Side chain by side chain: a minibinder for a BLUF domain protein

The target is a BLUF domain-containing protein from Alteromonadaceae.

Target sequence: MIHLIYVSDFSRELNQQDFDDILAVSTKNNYEQDITGFLVVNGQNFFQVLEGSKKHVFTLLEAIRRDPRHQNLRVIISEIIEKRDYPNWSMGFVCNWDNDLSDDLKSVLTQYGKTQEFKLSHGKGLRGLLQGLG

Starting binder sequence: MSRRSRSRAELERRIRRAFRKVLREYGDGIDPEVYDAFFRLLRDFAEGILDAEETKRVYRRAARENPRYSLREYIRIFLRLVAALLAE

Modelled complex:
Amino acid sequence: MIHLIYVSDFSRELNQQDFDDILAVSTKNNYEQDITGFLVVNGQNFFQVLEGSKKHVFTLLEAIRRDPRHQNLRVIISEIIEKRDYPNWSMGFVCNWDNDLSDDLKSVLTQYGKTQEFKLSHGKGLRGLLQGLG
Amino acid sequence: MSRRSRSRAELERRIRRAFRKVLREYGDGIDPEVYDAFFRLLRDFAEGILDAEETKRVYRRAARENPRYSLREYIRIFLRLVAALLAE
Repeated sequence: MIHLIYVSDFSRELNQQDFDDILAVSTKNNYEQDITGFLVVNGQNFFQVLEGSKKHVFTLLEAIRRDPRHQNLRVIISEIIEKRDYPNWSMGFVCNWDNDLSDDLKSVLTQYGKTQEFKLSHGKGLRGLLQGLG
Repeated sequence: MSRRSRSRAELERRIRRAFRKVLREYGDGIDPEVYDAFFRLLRDFAEGILDAEETKRVYRRAARENPRYSLREYIRIFLRLVAALLAE
């Protein structure tokens, strides 16, 4: 199975209903497809961690590319894994981690949102950082 | 002088700048042993070899042995260091 992190940009200004809709659909569909991970929103960008079978993860990624609320989707890292980093996360906002830390994590992710192309070290560093928070 | 040695020297200069930016907000800064541990973690982050369990051990040890800041505050300091490094 694979572990994938992508960043994408808002295609338009999004309201709370847009975020609630994305979360509700993602949680249900990802649970049914055995996809784990989480979604972070930092006011300009979506960051999403996806873990599951290659088929299901890339099918979901293509559906995300077609969603009119996303644009400019860029894969930060895609790795073959034997064990999930987030086996119990069906799809939640990072706000579930700790409210005091969310702003500092969002500051890190803002720098990744400015980057259009990623080296392998960029993705591995981010994956390691996120695991260290758990 | 190898290309790898020059590249590491440049990374370490960037890391020192990140510490200066972040530690402005932290009075007397952090204890030298915490500085050294966070420096290694930040270098490992940039090189794509950051180990999650070692990172957690460093946070816990810092909070236990240098209780000027809480565990949560040490995690915040490190996240701010990462953001500052990436902004360069």

All structures and changes in binding here are predicted, not measured.

Before lysine in place of the binder's Phe45 and Arg80 goes on the order sheet, does it hurt binding? Yes, predicted binding suffers badly, and the starting design remains the baseline. Phe45, in helix 2, rests against the target's Tyr112, Gly125 and Leu129, while Arg80, in helix 4, forms a salt bridge with the target's Asp104. The candidate cannot be placed reliably on the target. A charge probably suits the ring's largely nonpolar surroundings poorly, though either substitution could contribute.

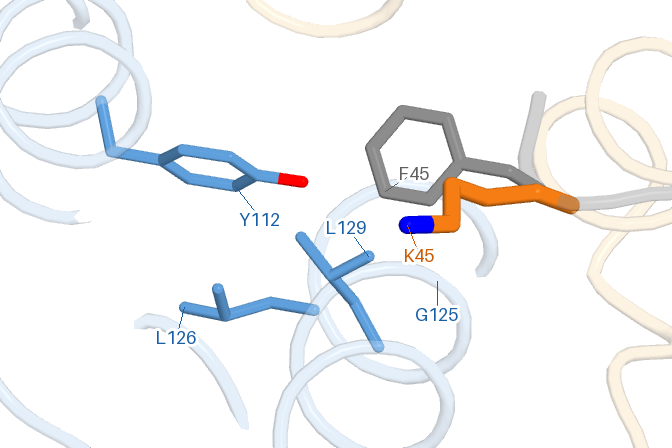
Lysine in place of Phe45, overlaid on the baseline pose near the target's Tyr112 and Leu129, with the old side chain gray, the new one orange and target residues blue. Here and below, any dashes link polar atoms that lie close in one sampled model; only those that persist from model to model count as bonds in the text.

Do arginine in place of Ala52 and tyrosine in place of Lys56 reduce the binder's affinity? Yes, computed affinity falls sharply. In the baseline, these helix 3 residues lie against the target's Gln131 and Gly132, respectively. No dependable bound arrangement emerges for the candidate, perhaps because bulkier side chains keep the helix from sitting close.

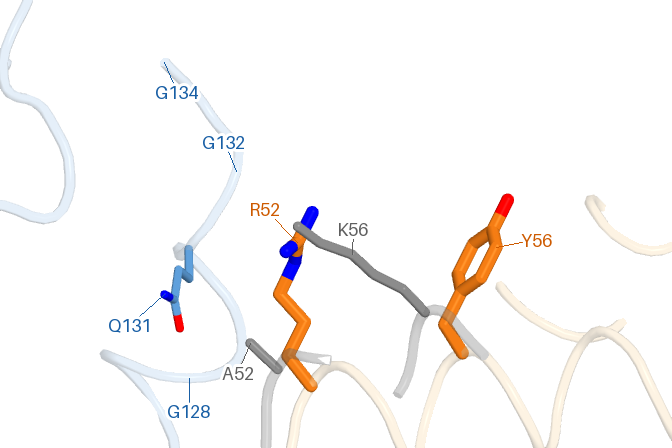
Arginine in place of Ala52 and tyrosine in place of Lys56, with the target's Gln131 and Gly132.

Suppose the binder gets glutamate in place of Gly48 and serine in place of Arg72: what happens to binding? It is predicted to decrease greatly. Gly48, in a loop, only grazes the target, whereas glutamate meets the target's His122 and hydrogen-bonds to the backbone of its Lys124 and Gly125. In helix 4, serine gives up Arg72's salt bridge to the target's Asp100. The new hydrogen bonds do not rescue the pair, possibly because the loop needs glycine's backbone freedom.

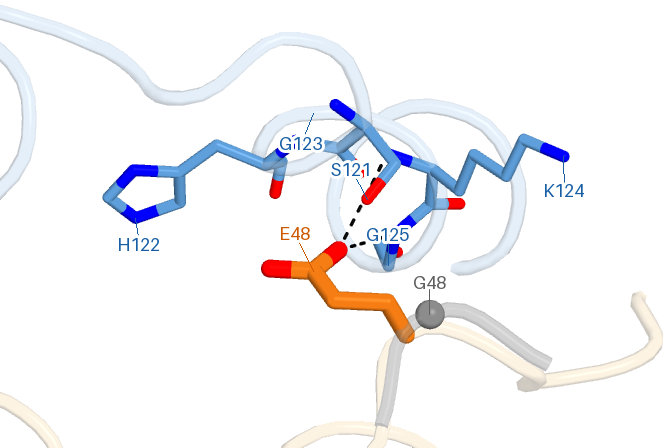
Glutamate in place of Gly48, with the target's His122, Lys124 and Gly125.

Would ordering the binder with arginine in place of Phe45 and histidine in place of Leu50 hurt binding? Yes, modelled binding suffers severely. Phe45 and the loop residue Leu50 both touch the target's Leu129, and the candidate has no trustworthy docked position. Making both side chains more polar plausibly spoils the greasy cover over that leucine.

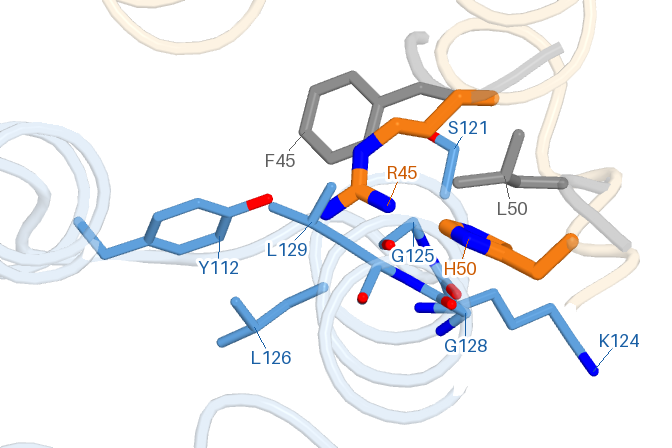
Arginine in place of Phe45 and histidine in place of Leu50, overlaid on the baseline pose near the target's Tyr112, Gly125 and Leu129.

Does the binder lose affinity with phenylalanine in place of Arg76 and tryptophan in place of Leu86? Yes, a large loss is predicted. Both sit in helix 4, where Arg76 pairs with the target's Asp104 and Leu86 nestles against the target's Gln111 and Tyr112. The candidate's placement is uncertain. Tryptophan may be too big, or phenylalanine a poor neighbor for an acid.

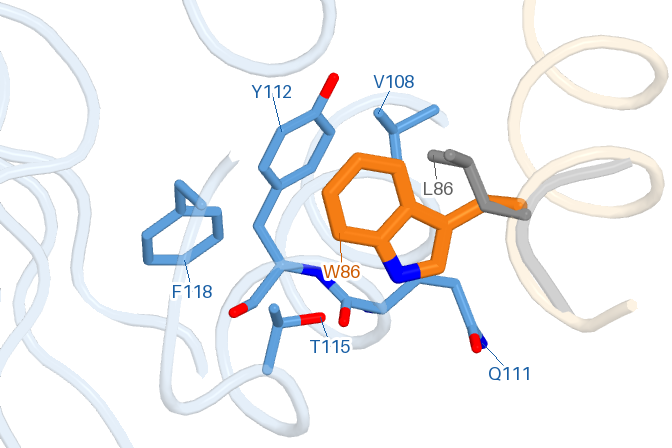
Tryptophan in place of Leu86, overlaid on the baseline pose near the target's Gln111 and Tyr112.

What happens to binding with glutamate in place of the binder's Ser7 and serine in place of its Arg76? Predicted binding increases, and this candidate becomes the baseline. Position 7, in helix 1, makes no lasting target contact either way. Ser76 trades the salt bridge with the target's Asp104 for a hydrogen bond, while the binder's Arg72 and Ile75 let go of the target's Asp100 and Leu101. A compact polar residue may fit more comfortably here, but the contacts do not clearly explain the gain, and neither substitution is tested alone.

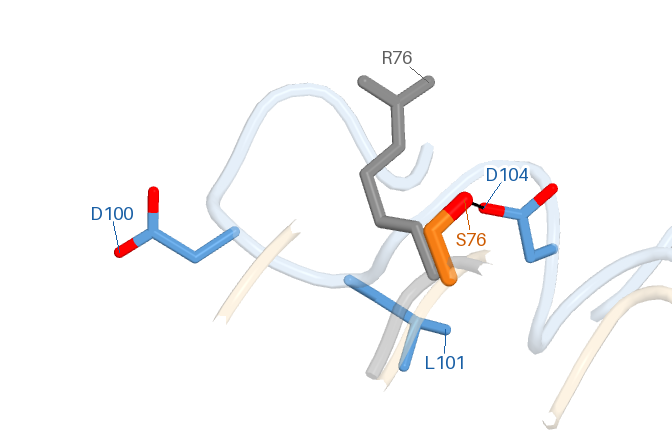
Serine in place of Arg76, with the target's Asp100, Leu101 and Asp104.

Before proline in place of Phe78 and lysine in place of Arg80 go into the binder, do they hurt binding? Yes, predicted binding is far weaker. Proline loses Phe78's contact with the target's Leu129, and lysine stays beside the target's Asp104 without the salt bridge. Proline also lacks the backbone hydrogen that a helix relies on, so it may distort helix 4.

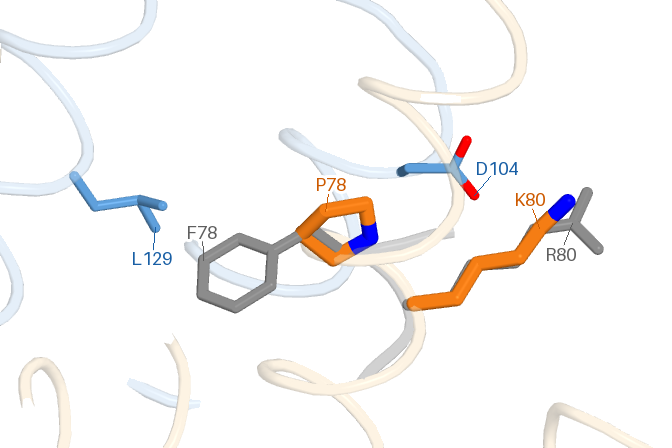
Proline in place of Phe78 and lysine in place of Arg80, with the target's Asp104 and Leu129.

Do alanine in place of Gly48 and methionine in place of Phe78 lower the binder's affinity? Yes, expected affinity drops steeply. Gly48 brushes the target's Ser121, Lys124 and Gly125, and Phe78 leans on the target's Leu129, but the candidate yields no convincing complex. Even a methyl group may disturb the loop, or flexible methionine may be a poor stand-in for a rigid ring.

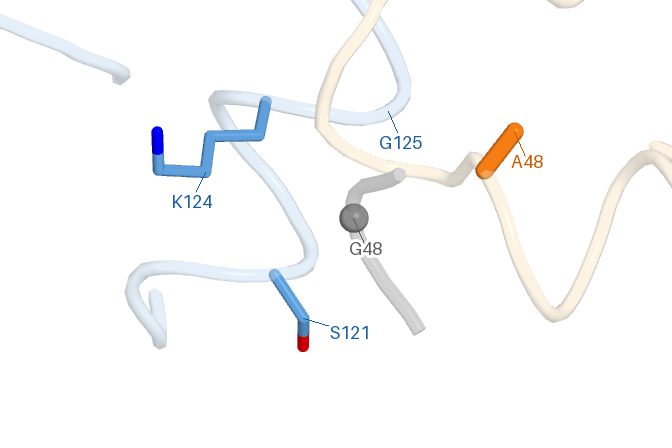
Alanine in place of Gly48, overlaid on the baseline pose near the target's Ser121, Lys124 and Gly125.

Say the binder takes glutamine in place of Thr55 and phenylalanine in place of Leu85: how does binding respond? Computed binding increases, and both substitutions join the baseline. Neither old residue touches the target consistently. Gln55 reaches from helix 3 to hydrogen-bond with the backbone of the target's Gly128 and lie against its Leu129 and Gly132, while Phe85, in helix 4, just skims the target's His122. Elsewhere, the binder's Leu50 and Leu79 pick up the target's Gly128 and Val108, although Phe45 loses the target's Tyr112 and Arg14 nears the target's like-charged Lys119. Glutamine's longer reach to backbone left exposed by glycine is an appealing explanation, but phenylalanine may share the credit.

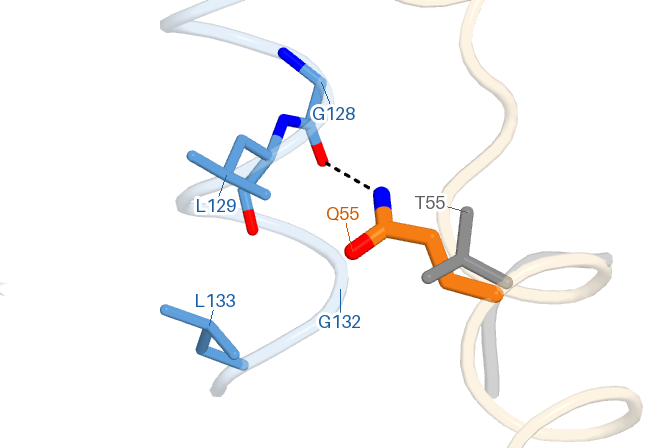
Glutamine in place of Thr55, with the target's Gly128, Leu129 and Gly132.

If the binder is ordered with arginine in place of both Gln55 and Ser76, does binding suffer? Yes, heavily, according to the prediction. Arg55 hydrogen-bonds to the backbone of the target's Gly128 and Leu129 but leaves its Gly132, and Arg76 forms salt bridges with the target's Asp100 and Asp104. Meanwhile, the binder's Leu50, Leu79 and Val82 each lose some packing. The long side chains may buy polar contacts at the expense of a close fit.

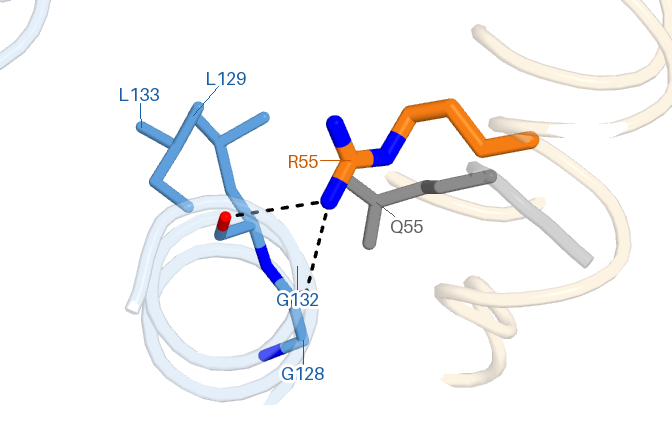
Arginine in place of Gln55, with the target's Gly128, Leu129 and Gly132.

Is the binder's affinity reduced by tyrosine in place of Gly48 and isoleucine in place of Leu50? Yes, modelled affinity is much lower. Tyrosine presses against the target's Ser121 and Lys124, while isoleucine keeps the target's Gly128 but misses its Leu129. The backbone hydrogen bond linking the binder's Ala46 to the target's Ser121 also disappears, suggesting that the loop no longer seats as before.

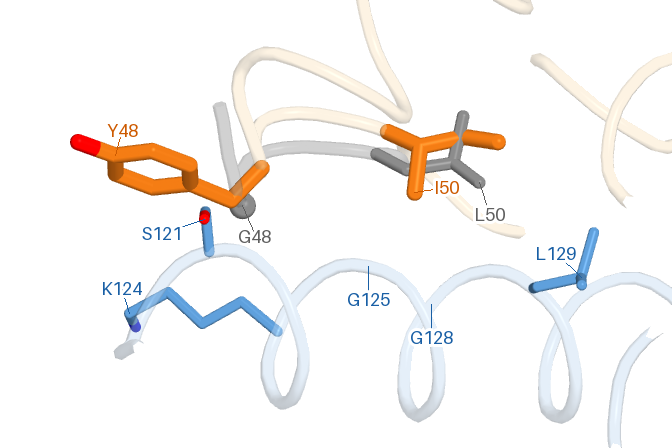
Tyrosine in place of Gly48 and isoleucine in place of Leu50, with the target's Ser121, Lys124, Gly128 and Leu129.

What becomes of binding with leucine in place of the binder's Gln55 and arginine in place of its Ser76? It decreases sharply in the prediction. Leucine still touches the target's Leu129 and Gly132, but its side chain cannot hydrogen-bond to the target's Gly128. Arg76 regains a salt bridge to the target's Asp104. The missing amide may matter, though both replacements of Gln55 come with Arg76, so their effects cannot be separated.

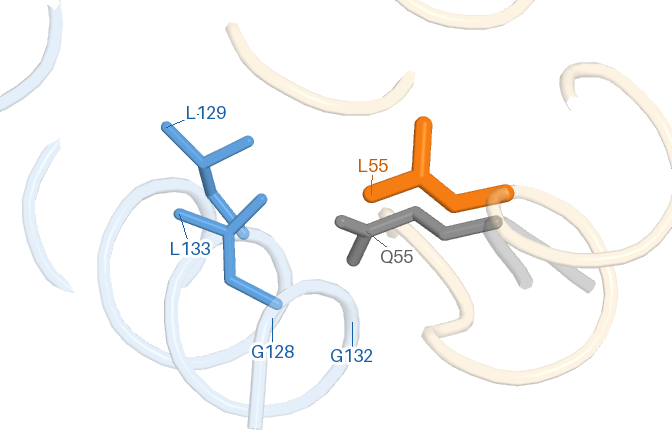
Leucine in place of Gln55, with the target's Gly128, Leu129 and Gly132.

Before glutamate in place of the binder's Gly48 and methionine in place of its Leu86 reach the order sheet, do they harm binding? Yes, predicted binding suffers greatly. Glutamate hydrogen-bonds to the target's backbone from Gly123 to Gly125, but Ala46 loses its bond to the target's Ser121. Methionine retains the target's Gln111 and Tyr112 and drops its His122. This again suggests a preference for glycine in the loop, without isolating it.

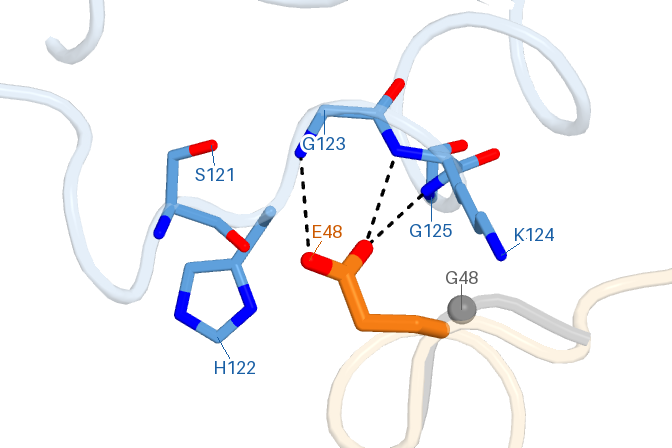
Glutamate in place of Gly48, with the target's Ser121 through Gly125.

Do glutamate in place of Leu79 and aspartate in place of Ala87 weaken the binder's affinity? Yes, computed affinity plunges. From helix 4, Leu79 fits among the target's Asp104, Leu105, Val108, Leu129 and Leu133. Glutamate gains a hydrogen bond to the target's Ser102, but abandons much of that hydrophobic patch and brings a negative charge up to the target's Asp104. Asp87 merely firms up a faint contact with the target's Gln111, making position 79 the likelier cause.

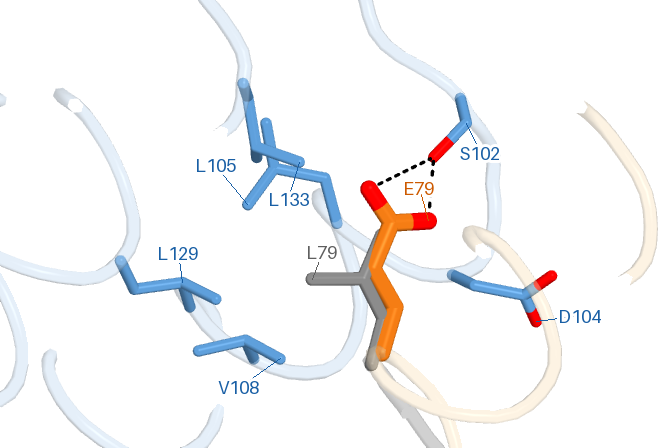
Glutamate in place of Leu79, with the target's Ser102, Asp104, Val108 and Leu129.

Suppose the binder carries tyrosine in place of Leu86 and leucine in place of Ala87: what does binding do? It is expected to fall a long way. Leu86 sits against the target's Gln111, Tyr112 and His122, and Ala87 scarcely reaches that glutamine. With both enlarged, there is no reliable complex to inspect. As with tryptophan earlier, extra bulk may crowd the end of helix 4.

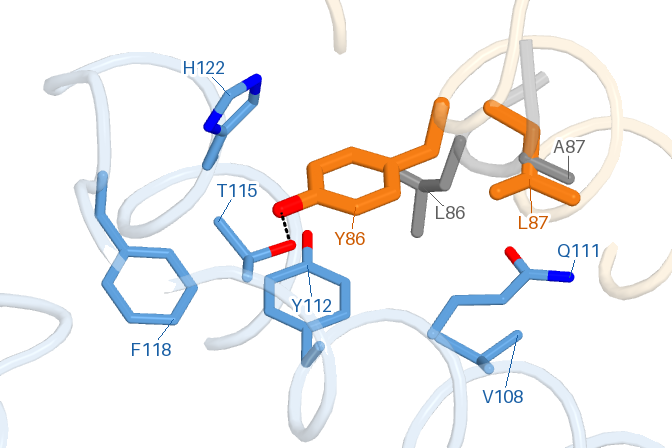
Tyrosine in place of Leu86 and leucine in place of Ala87, with the target's Gln111, Tyr112 and His122.

Would ordering isoleucine in place of the binder's Ala52 and glutamine in place of its Phe85 hurt binding? Yes, predicted binding suffers, though less drastically. Isoleucine touches the target's Gln131 just as alanine does. Glutamine loses the ring's light touch on the target's His122, and the binder's Leu86 loses that histidine too. Phe85 might help seat its neighbor, or branched isoleucine might suit helix 3 less well.

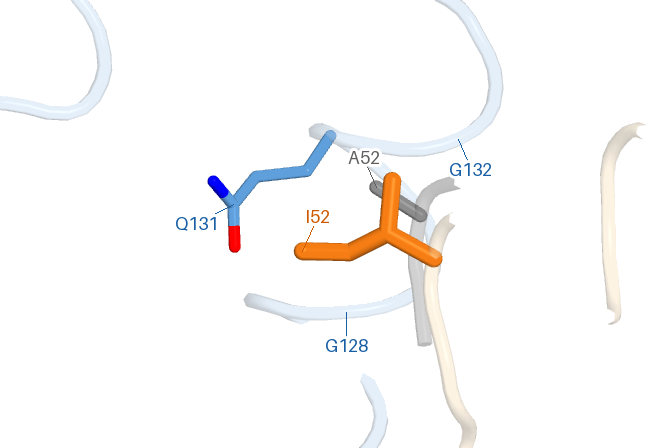
Isoleucine in place of Ala52, with the target's Gly128, Gln131 and Gly132.

Do lysine in place of Glu47 and tryptophan in place of Arg80 reduce the binder's affinity? No, predicted affinity seems steady, and the baseline is kept. Position 47, in helix 2, hardly meets the target's Ser121 with either charge. Tryptophan gives up the salt bridge and spreads across the target's Asp103, Asp104 and Ser107, so broader packing may compensate for the lost charge pair.

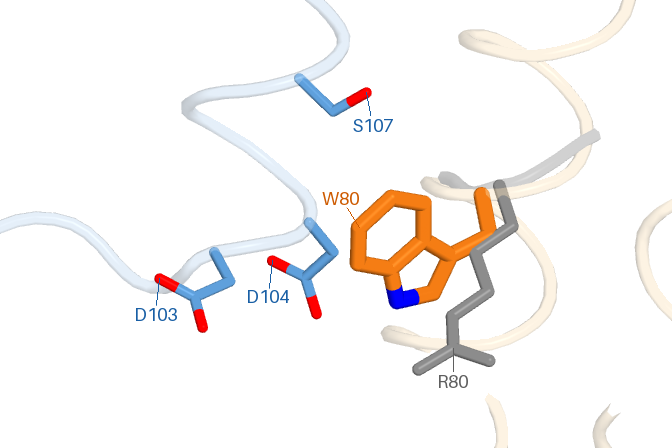
Tryptophan in place of Arg80, with the target's Asp103, Asp104 and Ser107.

What happens to binding if the binder has arginine in place of Leu79 and methionine in place of Ala83? Modelled binding decreases drastically, and no credible bound position is found. Arginine would put a charge into Leu79's hydrophobic seat, and methionine would need room where Ala83 lies close to the target's Ser107 and Val108. Either could unseat helix 4.

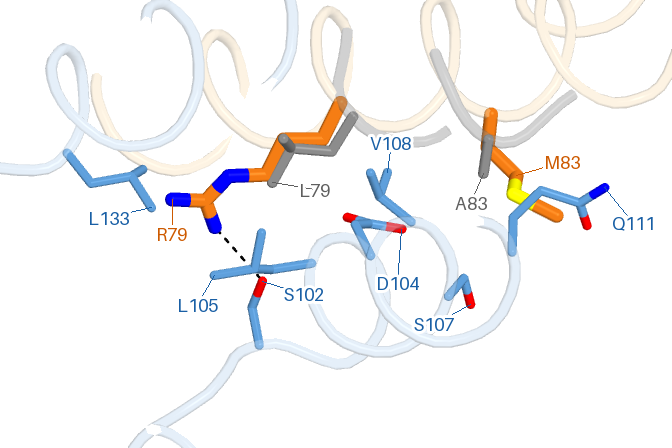
Arginine in place of Leu79 and methionine in place of Ala83, with the target's Leu105, Ser107 and Val108.

The best design overall carries glutamate in place of Ser7, glutamine in place of Thr55, serine in place of Arg76 and phenylalanine in place of Leu85. It is predicted to bind far better than the start, with a confidently modelled interface.

Final binder sequence: MSRRSRERAELERRIRRAFRKVLREYGDGIDPEVYDAFFRLLRDFAEGILDAEEQKRVYRRAARENPRYSLREYISIFLRLVAAFLAE

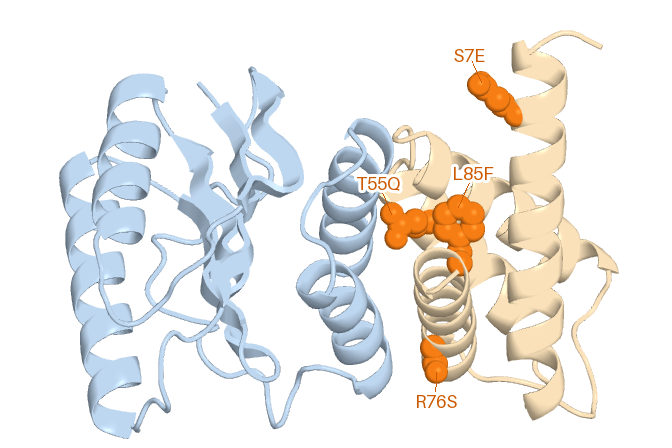
The final complex, with the target pale blue, the binder pale orange and the side chains that differ from the start as orange spheres.

Because the substitutions come in pairs, what this target wants at any single position is an inference. The predictions favor a hydrophobic binder face, with Leu50, Phe78, Leu79 and Val82 gathered around the target's Leu129, Phe45 over the target's Gly125, and Leu86 against the target's Gln111, Tyr112 and His122. Around that face, they favor neutral hydrogen-bonding residues: Gln55 for the backbone of the target's Gly128, and Ser76 for the target's Asp104. These arrive alongside Phe85 and Glu7, whose roles are less clear.

The predictions also favor keeping the binder's Gly48, Ala52 and Ala83 small, while its positions 47 and 80 show some tolerance. They disfavor charges in the hydrophobic face, proline within helix 4, large rings at position 86, and extra salt bridges or hydrogen bonds gained at the cost of the existing fit.